Scientist: The site is a helical face of tubulin-specific chaperone A from Metschnikowia, where arginines, lysines and glutamates surround small patches of leucine, methionine and tyrosine. How does an antibody Fv satisfy that mixture of charges while covering the nonpolar surface?

The target sequence is: MPPSQLQIQTRALERLKKEKALYFKELEAELKILGEMESCMADAYDIKKQHEITSESKRMIDELNKRIAEYRTKLADFVAKYNGEENLDVAKALLTEF

The starting Fv is: VH: QVQLQESGPGLVKPSETLSLTCTVSGGSIDTGIYDWGWIRQPPGKGLEWIGSILDEELTRYNPSLKSRVTISVDTSKNQFSLKMNSMTAADTAVYYCAREDFDDDDDDDLKFILAIDYWGQGTLVTVSS VL: QSALTQPPSVSGAPGQRVAISCTGSSAKFGRFYGVHWYQQLPRTAPKLLIYGDSKRPSGVPDRFSGSQSGTSASLVITGLQPEDEADYFCQSAFGIRRALVFGTGTKVTVL

Computed backbone of the complex, before any changes:
Amino acid sequence: MPPSQLQIQTRALERLKKEKALYFKELEAELKILGEMESCMADAYDIKKQHEITSESKRMIDELNKRIAEYRTKLADFVAKYNGEENLDVAKALLTEF
Amino acid sequence: QVQLQESGPGLVKPSETLSLTCTVSGGSIDTGIYDWGWIRQPPGKGLEWIGSILDEELTRYNPSLKSRVTISVDTSKNQFSLKMNSMTAADTAVYYCAREDFDDDDDDDLKFILAIDYWGQGTLVTVSS
Amino acid sequence: QSALTQPPSVSGAPGQRVAISCTGSSAKFGRFYGVHWYQQLPRTAPKLLIYGDSKRPSGVPDRFSGSQSGTSASLVITGLQPEDEADYFCQSAFGIRRALVFGTGTKVTVL
């Protein structure tokens, strides 16, 4: 069966949360590498490249935060207007996490 | 069932821009769940991912192609498109559009599934003068 | 991210078992993203055969199986049949940008 509109919007928000969690894990690893490079006085070009990698990860997290806010609003509006038979517990739990 | 169909010119001159469109039927492109991608295969060779789009603000590109590739979506026509600048003979390939599914792995909490569950039939693009 | 390494070809008689390896050069291979396999029959588009290392989509026979360990993944075909003659590609993803990477491809020949 095709997914319901509730399932689609719930999964879309869940997906964005998981993407953000992955970007945080990658950023944490990248910052650790950067700290080690700076402590060991690594080559300036290599430190510059690592800063670029870290900055890209931060920008992606910022973009995901914007998209999460948009999708949270969509799901909240859908739940508020919902008059069907499907269980709303997962959607409501997601909405309270933010 | 979801179906994907490529359309566009089969012949492109060197240095010109390739423009392809994928039409999606049997489902909406605007779900926020699936990425819509382009993959190419030079004759007798392997598959190369070009890029994918979730929506107009979230695109991903193969780093080796990023400088000359743009992927866009038109939700009103249920279509997404590929533009690739500065075509050369090395870009001669079959071009596929595709749907990517990004999901949890139910059997492994630390892994994700990022796979292509639907492919278009492919369109041959030849770069020749 | 370089292509995943596969043998160029493998062959077997009908009824036999063949295995195709898929090896990543990165220590990140198989860590956050599963390995998937596609079957490409001659002059056709690829079709998803195995996903999430070992899962079969509906309609794929159980003689196709997959596994992943370390920096390597494997597709096994048991009970090899003439219609299994095709190209097989593995695929995974890498990095924060979720860049998709395909294997070099393996031609399976049924003798």

Colleague: We can follow a series of candidates, comparing each with the baseline, the best design so far. Every structure and verdict here comes from computer prediction, with no laboratory measurement. Numbering runs sequentially along each chain. Binder residues are marked heavy or light, and unmarked ones belong to the target.

Scientist: What happens with heavy D101S and D104G, in CDR-H3?

Colleague: Predicted affinity is about the same, so the baseline stays. Heavy position 101 has no consistent contact either way. Heavy Asp104 packs against Lys18 and forms a salt bridge with it, while glycine only grazes it. Heavy Leu110 now lies against that lysine, which may compensate.

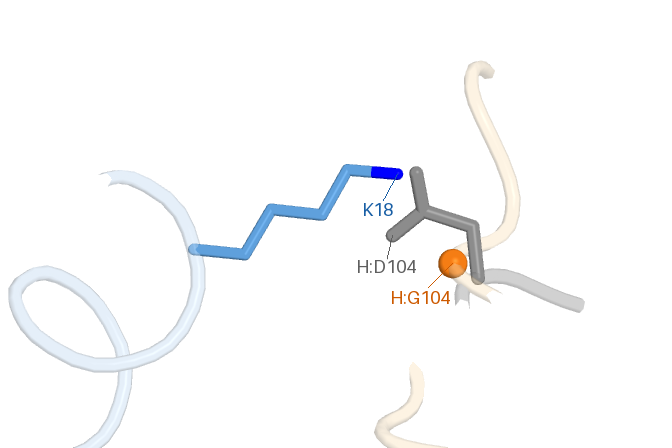
Heavy D104G beside target Lys18, with the old side chain gray, the new one orange and target residues blue. Each close-up shows one of several predicted models, with close polar atoms joined by dashes; a bond that most other predictions lack is treated as absent in the text.

Scientist: And light I96Y, in CDR-L3?

Colleague: It is predicted to be tolerated, without a gain, and is not kept. Tyrosine preserves the backbone hydrogen bond and packing with Tyr23, but trades Glu26 and Ser57 for Glu56. Light Tyr33 also settles against Leu22. The larger ring seems to redistribute contact without improving the fit.

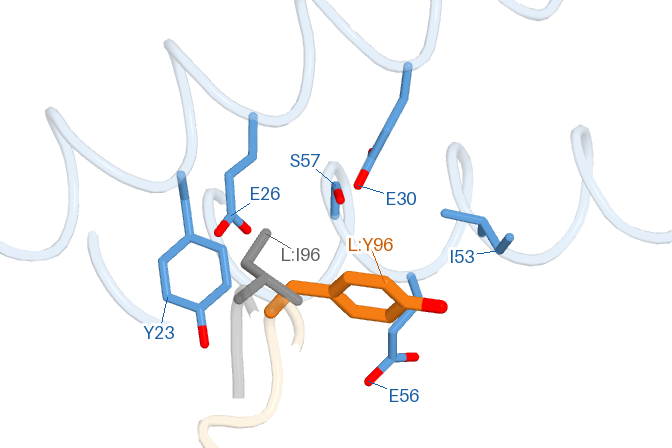
Light I96Y among target Tyr23, Glu26, Glu56 and Ser57.

Scientist: What about light I96T with light A99P?

Colleague: Predicted affinity rises, and both edits enter the baseline. Threonine gives up isoleucine's contacts and rests against Glu19, while position 99 stays off the target. Heavy Asp104 switches its salt bridge from Lys18 to Arg11, and the heavy Phe102 backbone hydrogen-bonds to Arg11. Proline restricts backbone motion and might reshape the loop, but neither edit can be credited alone.

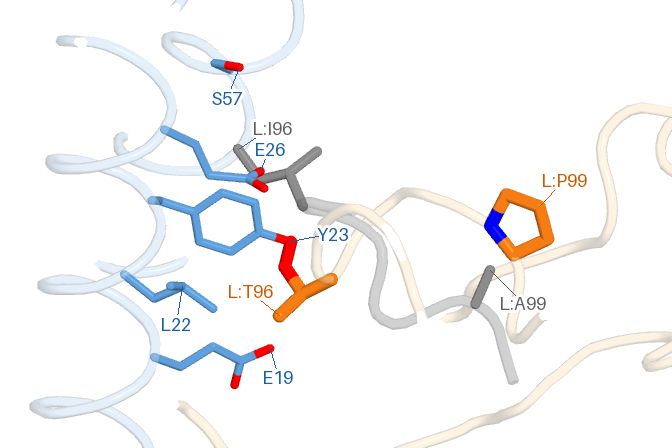
Light I96T and A99P, with target Glu19, Tyr23, Glu26 and Ser57.

Scientist: How do heavy T31Y and D35W fare, in CDR-H1?

Colleague: They are predicted to weaken binding and are dropped. Heavy Thr31 packs against Ile8, which tyrosine only brushes. Heavy Asp35 pairs with Arg15, whereas tryptophan has no negative charge and merely skims Glu19. Losing that ion pair is a plausible cost, though either edit could contribute.

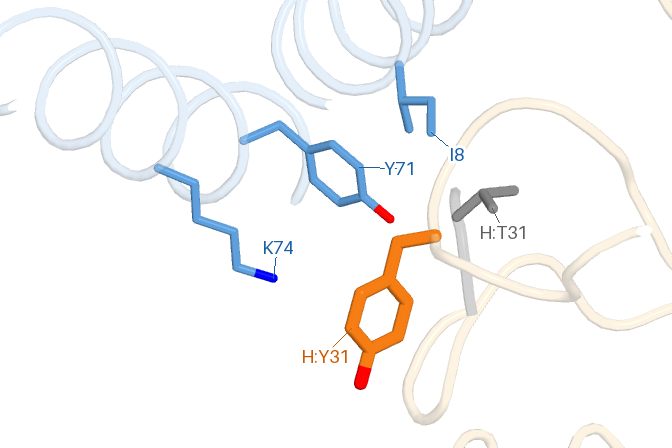
Heavy T31Y near target Ile8, Tyr71 and Lys74.

Scientist: Take heavy L54Q, in CDR-H2, with heavy D101W.

Colleague: Predicted affinity is lower, so neither stays. Heavy Leu54 lies against Arg15, whose long side chain offers nonpolar surface, and glutamine hardly reaches it. In this baseline heavy Asp101 forms a salt bridge with Arg11, while tryptophan finds no lasting partner. Heavy Phe102 and Asp104 also release Arg11, suggesting a looser hold there.

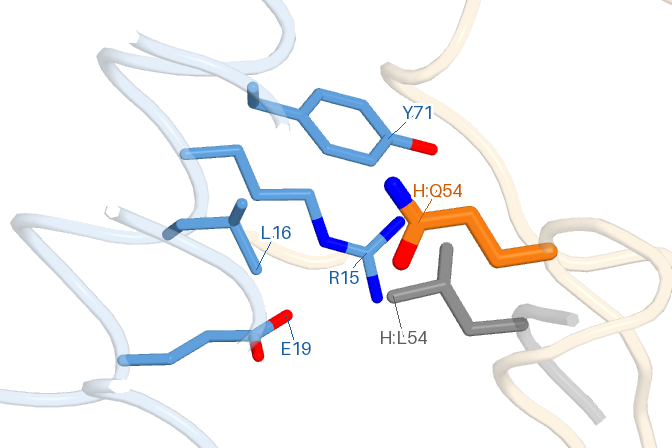
Heavy L54Q near target Arg15, Leu16 and Glu19.

Scientist: What does heavy D55Y do in CDR-H2?

Colleague: Predicted affinity falls sharply, and the aspartate stays. Its salt bridge with Arg67 gives way to tyrosine packing against Tyr71, and the binder shifts. Aromatic contact appears a poor substitute for that charge pair.

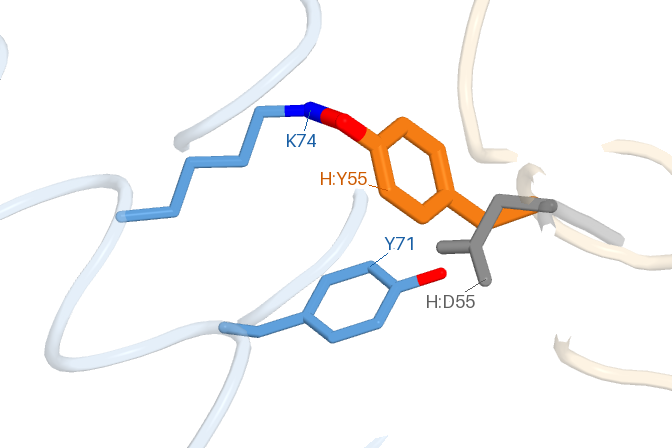
Heavy D55Y with target Tyr71 and Lys74, the old binder overlaid on the new pose.

Scientist: And heavy F102I with heavy F112H, both in CDR-H3?

Colleague: The pair is predicted to be severely damaging and is discarded. Heavy Phe102 covers Arg15 and Lys18, and heavy Phe112 covers those plus Glu19 and Leu22. The candidate cannot be placed reliably on the target, so its contacts are unknown. Broad nonpolar rings probably suit this surface, but we cannot tell which replacement costs more.

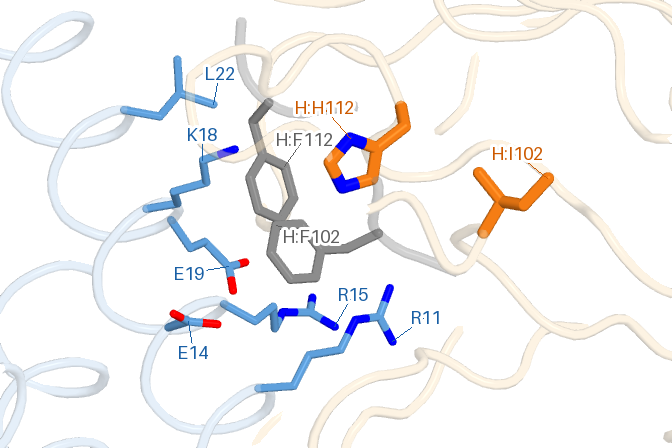
Heavy F102I and F112H overlaid on the earlier design's pose, with target Arg15, Lys18, Glu19 and Leu22.

Scientist: Back in CDR-L3, what about light T96P?

Colleague: This edit is predicted to strengthen binding and joins the baseline. Threonine sits against Glu19, whereas proline packs against Glu56. Heavy Phe102 extends over Glu19 and Leu22, and heavy Asp103 pairs with Lys18, although several CDR-H3 links to Arg11 disappear. Proline may hold its loop in a shape that seats both chains better.

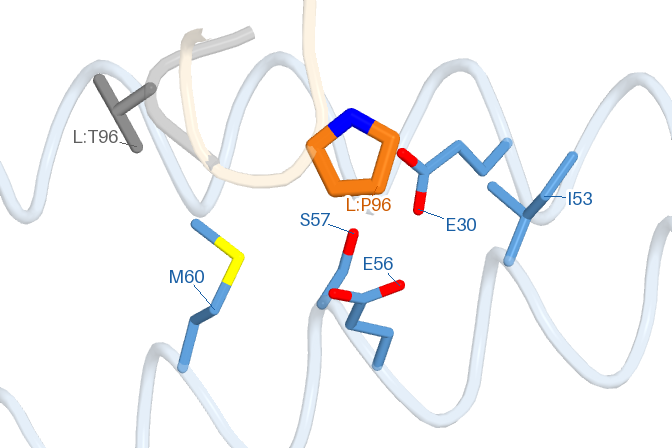
Light T96P with target Glu56, Ser57 and Met60, the old binder overlaid on the new pose.

Scientist: What of heavy Y34F, in CDR-H1, with light P96I?

Colleague: Predicted affinity falls, leaving the baseline in place. Phenylalanine lacks the hydroxyl of heavy Tyr34, and the hydrogen bond to Arg11 goes. Isoleucine reaches Tyr23, Ser57 and Met60 as well as Glu56, so wider contact is no guarantee of improvement. The missing hydroxyl, the loss of proline's rigidity or both could be responsible.

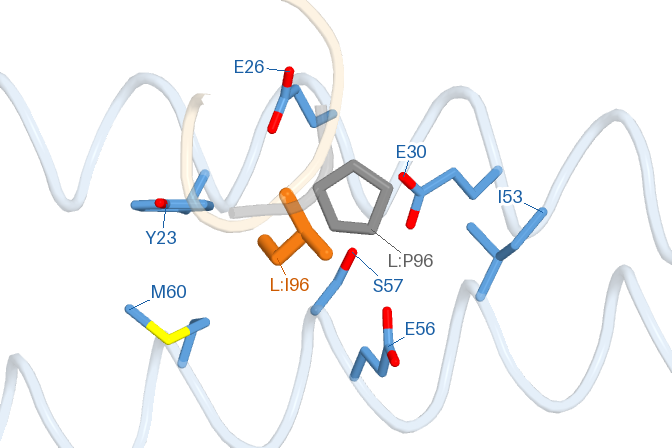
Light P96I among target Tyr23, Glu56, Ser57 and Met60.

Scientist: And heavy Y34D with light P96Q?

Colleague: These are also predicted to weaken binding and are set aside. Aspartate does not take over the bond to Arg11 and only grazes Arg15. Glutamine lies against Met60 instead of Glu56. The binder shifts, and heavy Asp103 loses Lys18. With both positions changed again, their effects remain entangled.

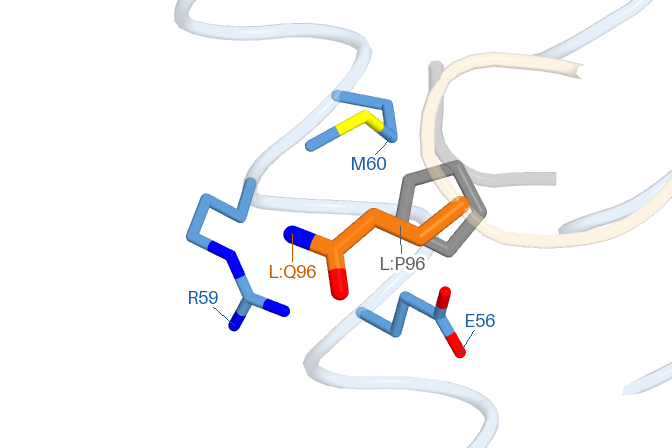
Light P96Q with target Glu56, Arg59 and Met60, the old binder overlaid on the new pose.

Scientist: How about heavy D103L and D109L, in CDR-H3?

Colleague: Predicted affinity is lower, so both aspartates remain. Leucine at heavy 103 forfeits the Lys18 salt bridge and finds no replacement. Heavy 109 stays peripheral, brushing Lys18 instead of Lys25. The binder moves, and heavy Phe102 leaves Glu19 and Leu22. Acidic side chains may suit this lysine-rich stretch better.

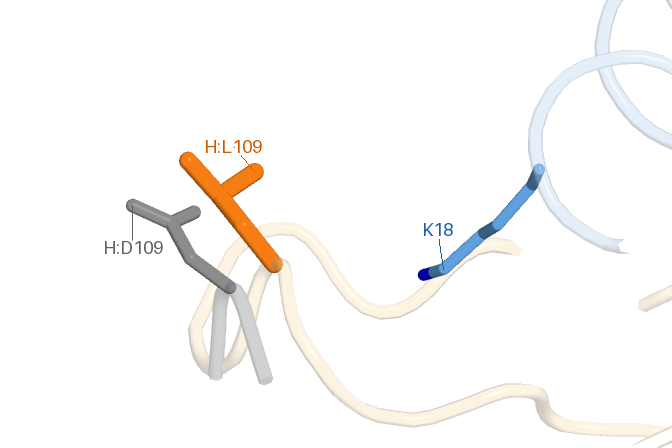
Heavy D109L with target Lys18, the old binder overlaid on the new pose.

Scientist: What does heavy A115S do, near the end of CDR-H3?

Colleague: It brings a large drop in predicted affinity and is rejected. Neither side chain holds onto the target, so direct contacts do not explain this. Heavy Thr31 and heavy Ile33 lose Ile8, hinting that the added hydroxyl disturbs how the loops are supported.

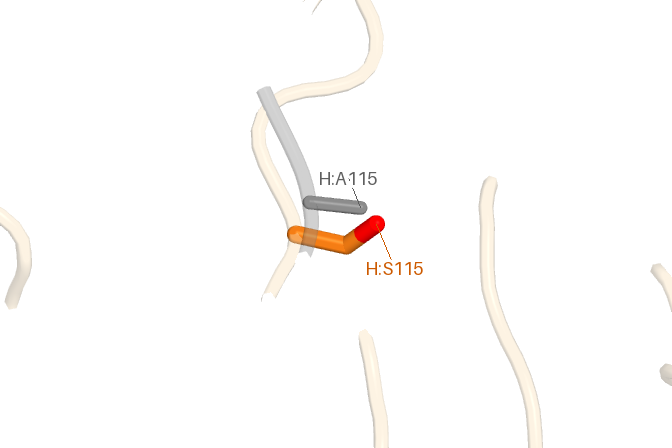
Heavy A115S, with no target residue close enough to be drawn.

Scientist: And light Y33I, in CDR-L1?

Colleague: That is predicted to be damaging, and tyrosine stays. Light Tyr33 packs against Leu22 and Glu26 and hydrogen-bonds to Glu26. Isoleucine keeps none of this, and the binder shifts. A ring tipped with a hydroxyl seems well matched to a leucine beside an acid.

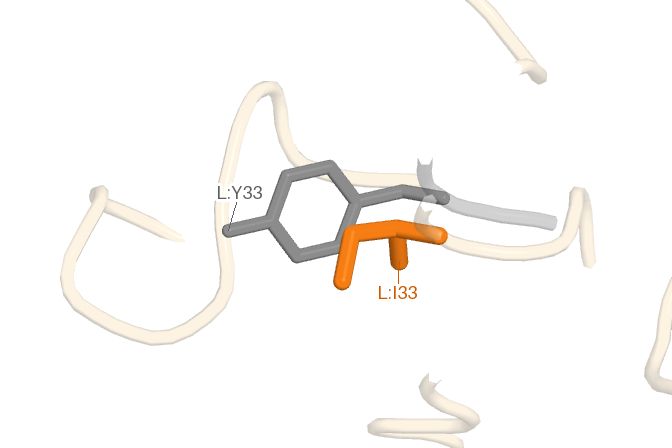
Light Y33I, the old binder overlaid on the new pose, with no target residue close enough to be drawn.

Scientist: What about light R98S, in CDR-L3?

Colleague: Predicted affinity is far lower, so the edit is dropped. Despite lying near the positive Arg15, light Arg98 packs against Glu19 and Tyr23, forming a salt bridge with the former and a hydrogen bond with the latter. Short, neutral serine loses all of these, which apparently outweighs any relief from repulsion.

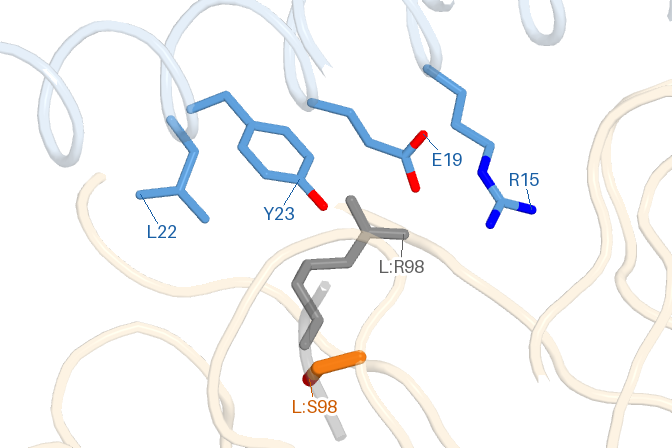
Light R98S with target Arg15, Glu19, Leu22 and Tyr23.

Scientist: Take heavy E56A, in CDR-H2, with light L100V, in CDR-L3.

Colleague: The pair is predicted to be advantageous, and both enter the baseline. Neither position engages the target consistently, before or after. Elsewhere, light Lys28 gains salt bridges with Glu26 and Glu30, and light Pro96 moves from the target's Glu56 onto Tyr23, while light Arg97 releases Glu63. The benefit looks indirect and cannot be assigned to either edit.

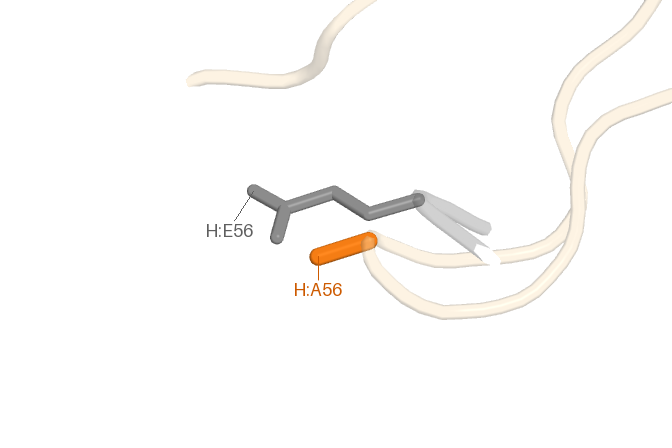
Heavy E56A, with no target residue close enough to be drawn.

Scientist: How does heavy T31Y fare with light K28L, in CDR-L1?

Colleague: Predicted affinity falls steeply, and neither is kept. Tyrosine packs against Ile8, as threonine does. Leucine exchanges the salt bridges with Glu26 and Glu30 for nonpolar contact with the target's Ala29 and Ile33. The lost charge is a likely cost, but heavy T31Y appears in an earlier unfavorable pair too and may share the blame.

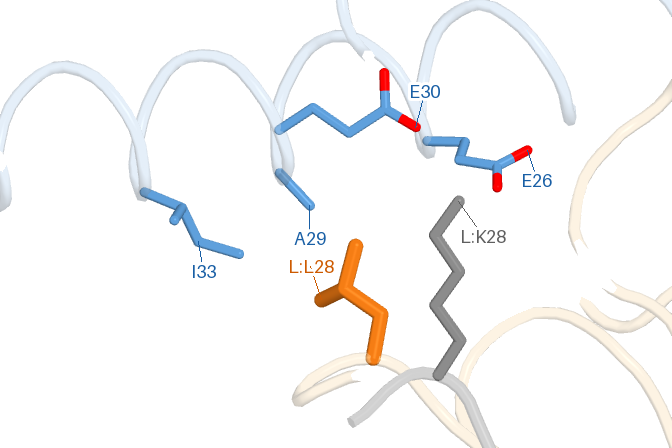
Light K28L with target Glu26, Ala29, Glu30 and Ile33.

Scientist: And heavy D55N?

Colleague: It is predicted to weaken binding greatly, so the baseline holds. Heavy Asp55 pairs with Arg67 and hydrogen-bonds to Tyr71. Asparagine ends up against Ile8 as the binder shifts, and heavy Leu58 leaves Arg67. Since both a bulky neutral residue and one of similar size fare badly, the negative charge itself probably matters.

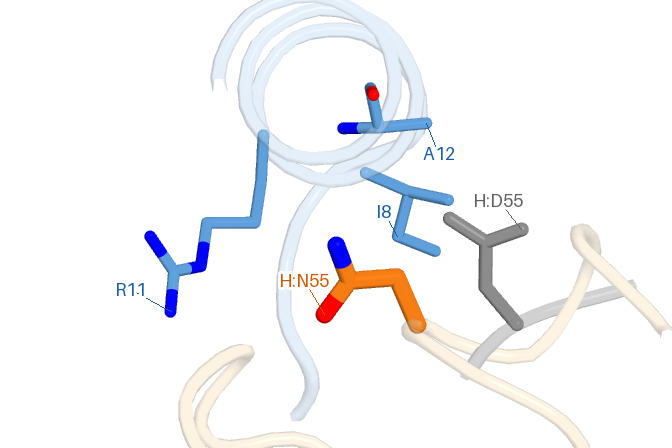
Heavy D55N with target Ile8, Arg11 and Ala12, the old binder overlaid on the new pose.

Scientist: What about heavy R60F, in CDR-H2, with heavy D109Q?

Colleague: Predicted affinity is much lower, and both are discarded. Phenylalanine replaces arginine's hydrogen bond to Tyr23 with packing against Met60, while heavy 109 only skims Lys25 either way. The binder shifts and CDR-H1 loses Ile8 and Ala12. The contacts point toward heavy R60F, though it is not tested alone.

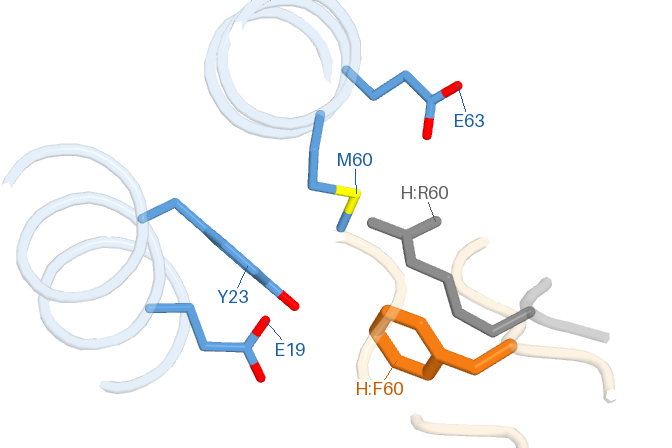
Heavy R60F with target Glu19, Tyr23, Met60 and Glu63.

Scientist: Which design comes out best overall?

Colleague: The one carrying heavy E56A and light I96P, A99P and L100V. Its predicted affinity is far higher than the starting design's, and its interface is modelled with confidence.

Its sequence is: VH: QVQLQESGPGLVKPSETLSLTCTVSGGSIDTGIYDWGWIRQPPGKGLEWIGSILDAELTRYNPSLKSRVTISVDTSKNQFSLKMNSMTAADTAVYYCAREDFDDDDDDDLKFILAIDYWGQGTLVTVSS VL: QSALTQPPSVSGAPGQRVAISCTGSSAKFGRFYGVHWYQQLPRTAPKLLIYGDSKRPSGVPDRFSGSQSGTSASLVITGLQPEDEADYFCQSAFGPRRPVVFGTGTKVTVL

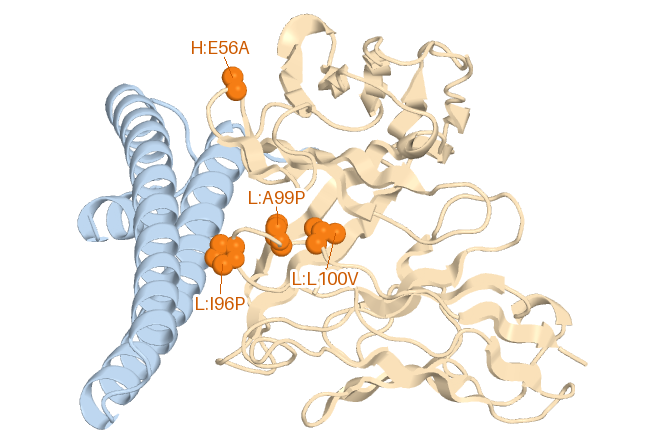
The final complex, with the target pale blue, the binder pale orange and side chains that differ from the start as orange spheres.

Scientist: So what does this target want from a binder?

Colleague: The predictions favor matched charges around an aromatic center. Aspartates face the basic residues: heavy Asp55 at Arg67, heavy Asp35 at Arg15, and heavy Asp103 and Asp104 at Lys18, though Asp104 appears replaceable in the starting design. Light Lys28 meets Glu26 and Glu30, and light Arg97 meets Glu56. Heavy Phe102 and Phe112 and light Phe32 and Tyr33 gather around Leu22, while heavy Thr31 and Ile33 cover Ile8 and heavy Arg60 hydrogen-bonds to Tyr23.

They also favor proline at light 96, alanine at heavy 115 and arginine at light 98, although that arginine is not among the final model's contacts. They argue against neutralizing heavy Asp55, stripping the central rings, or trading several of these charged anchors for nonpolar bulk. Positions away from the target deserve care too, since edits there can move predicted affinity in either direction.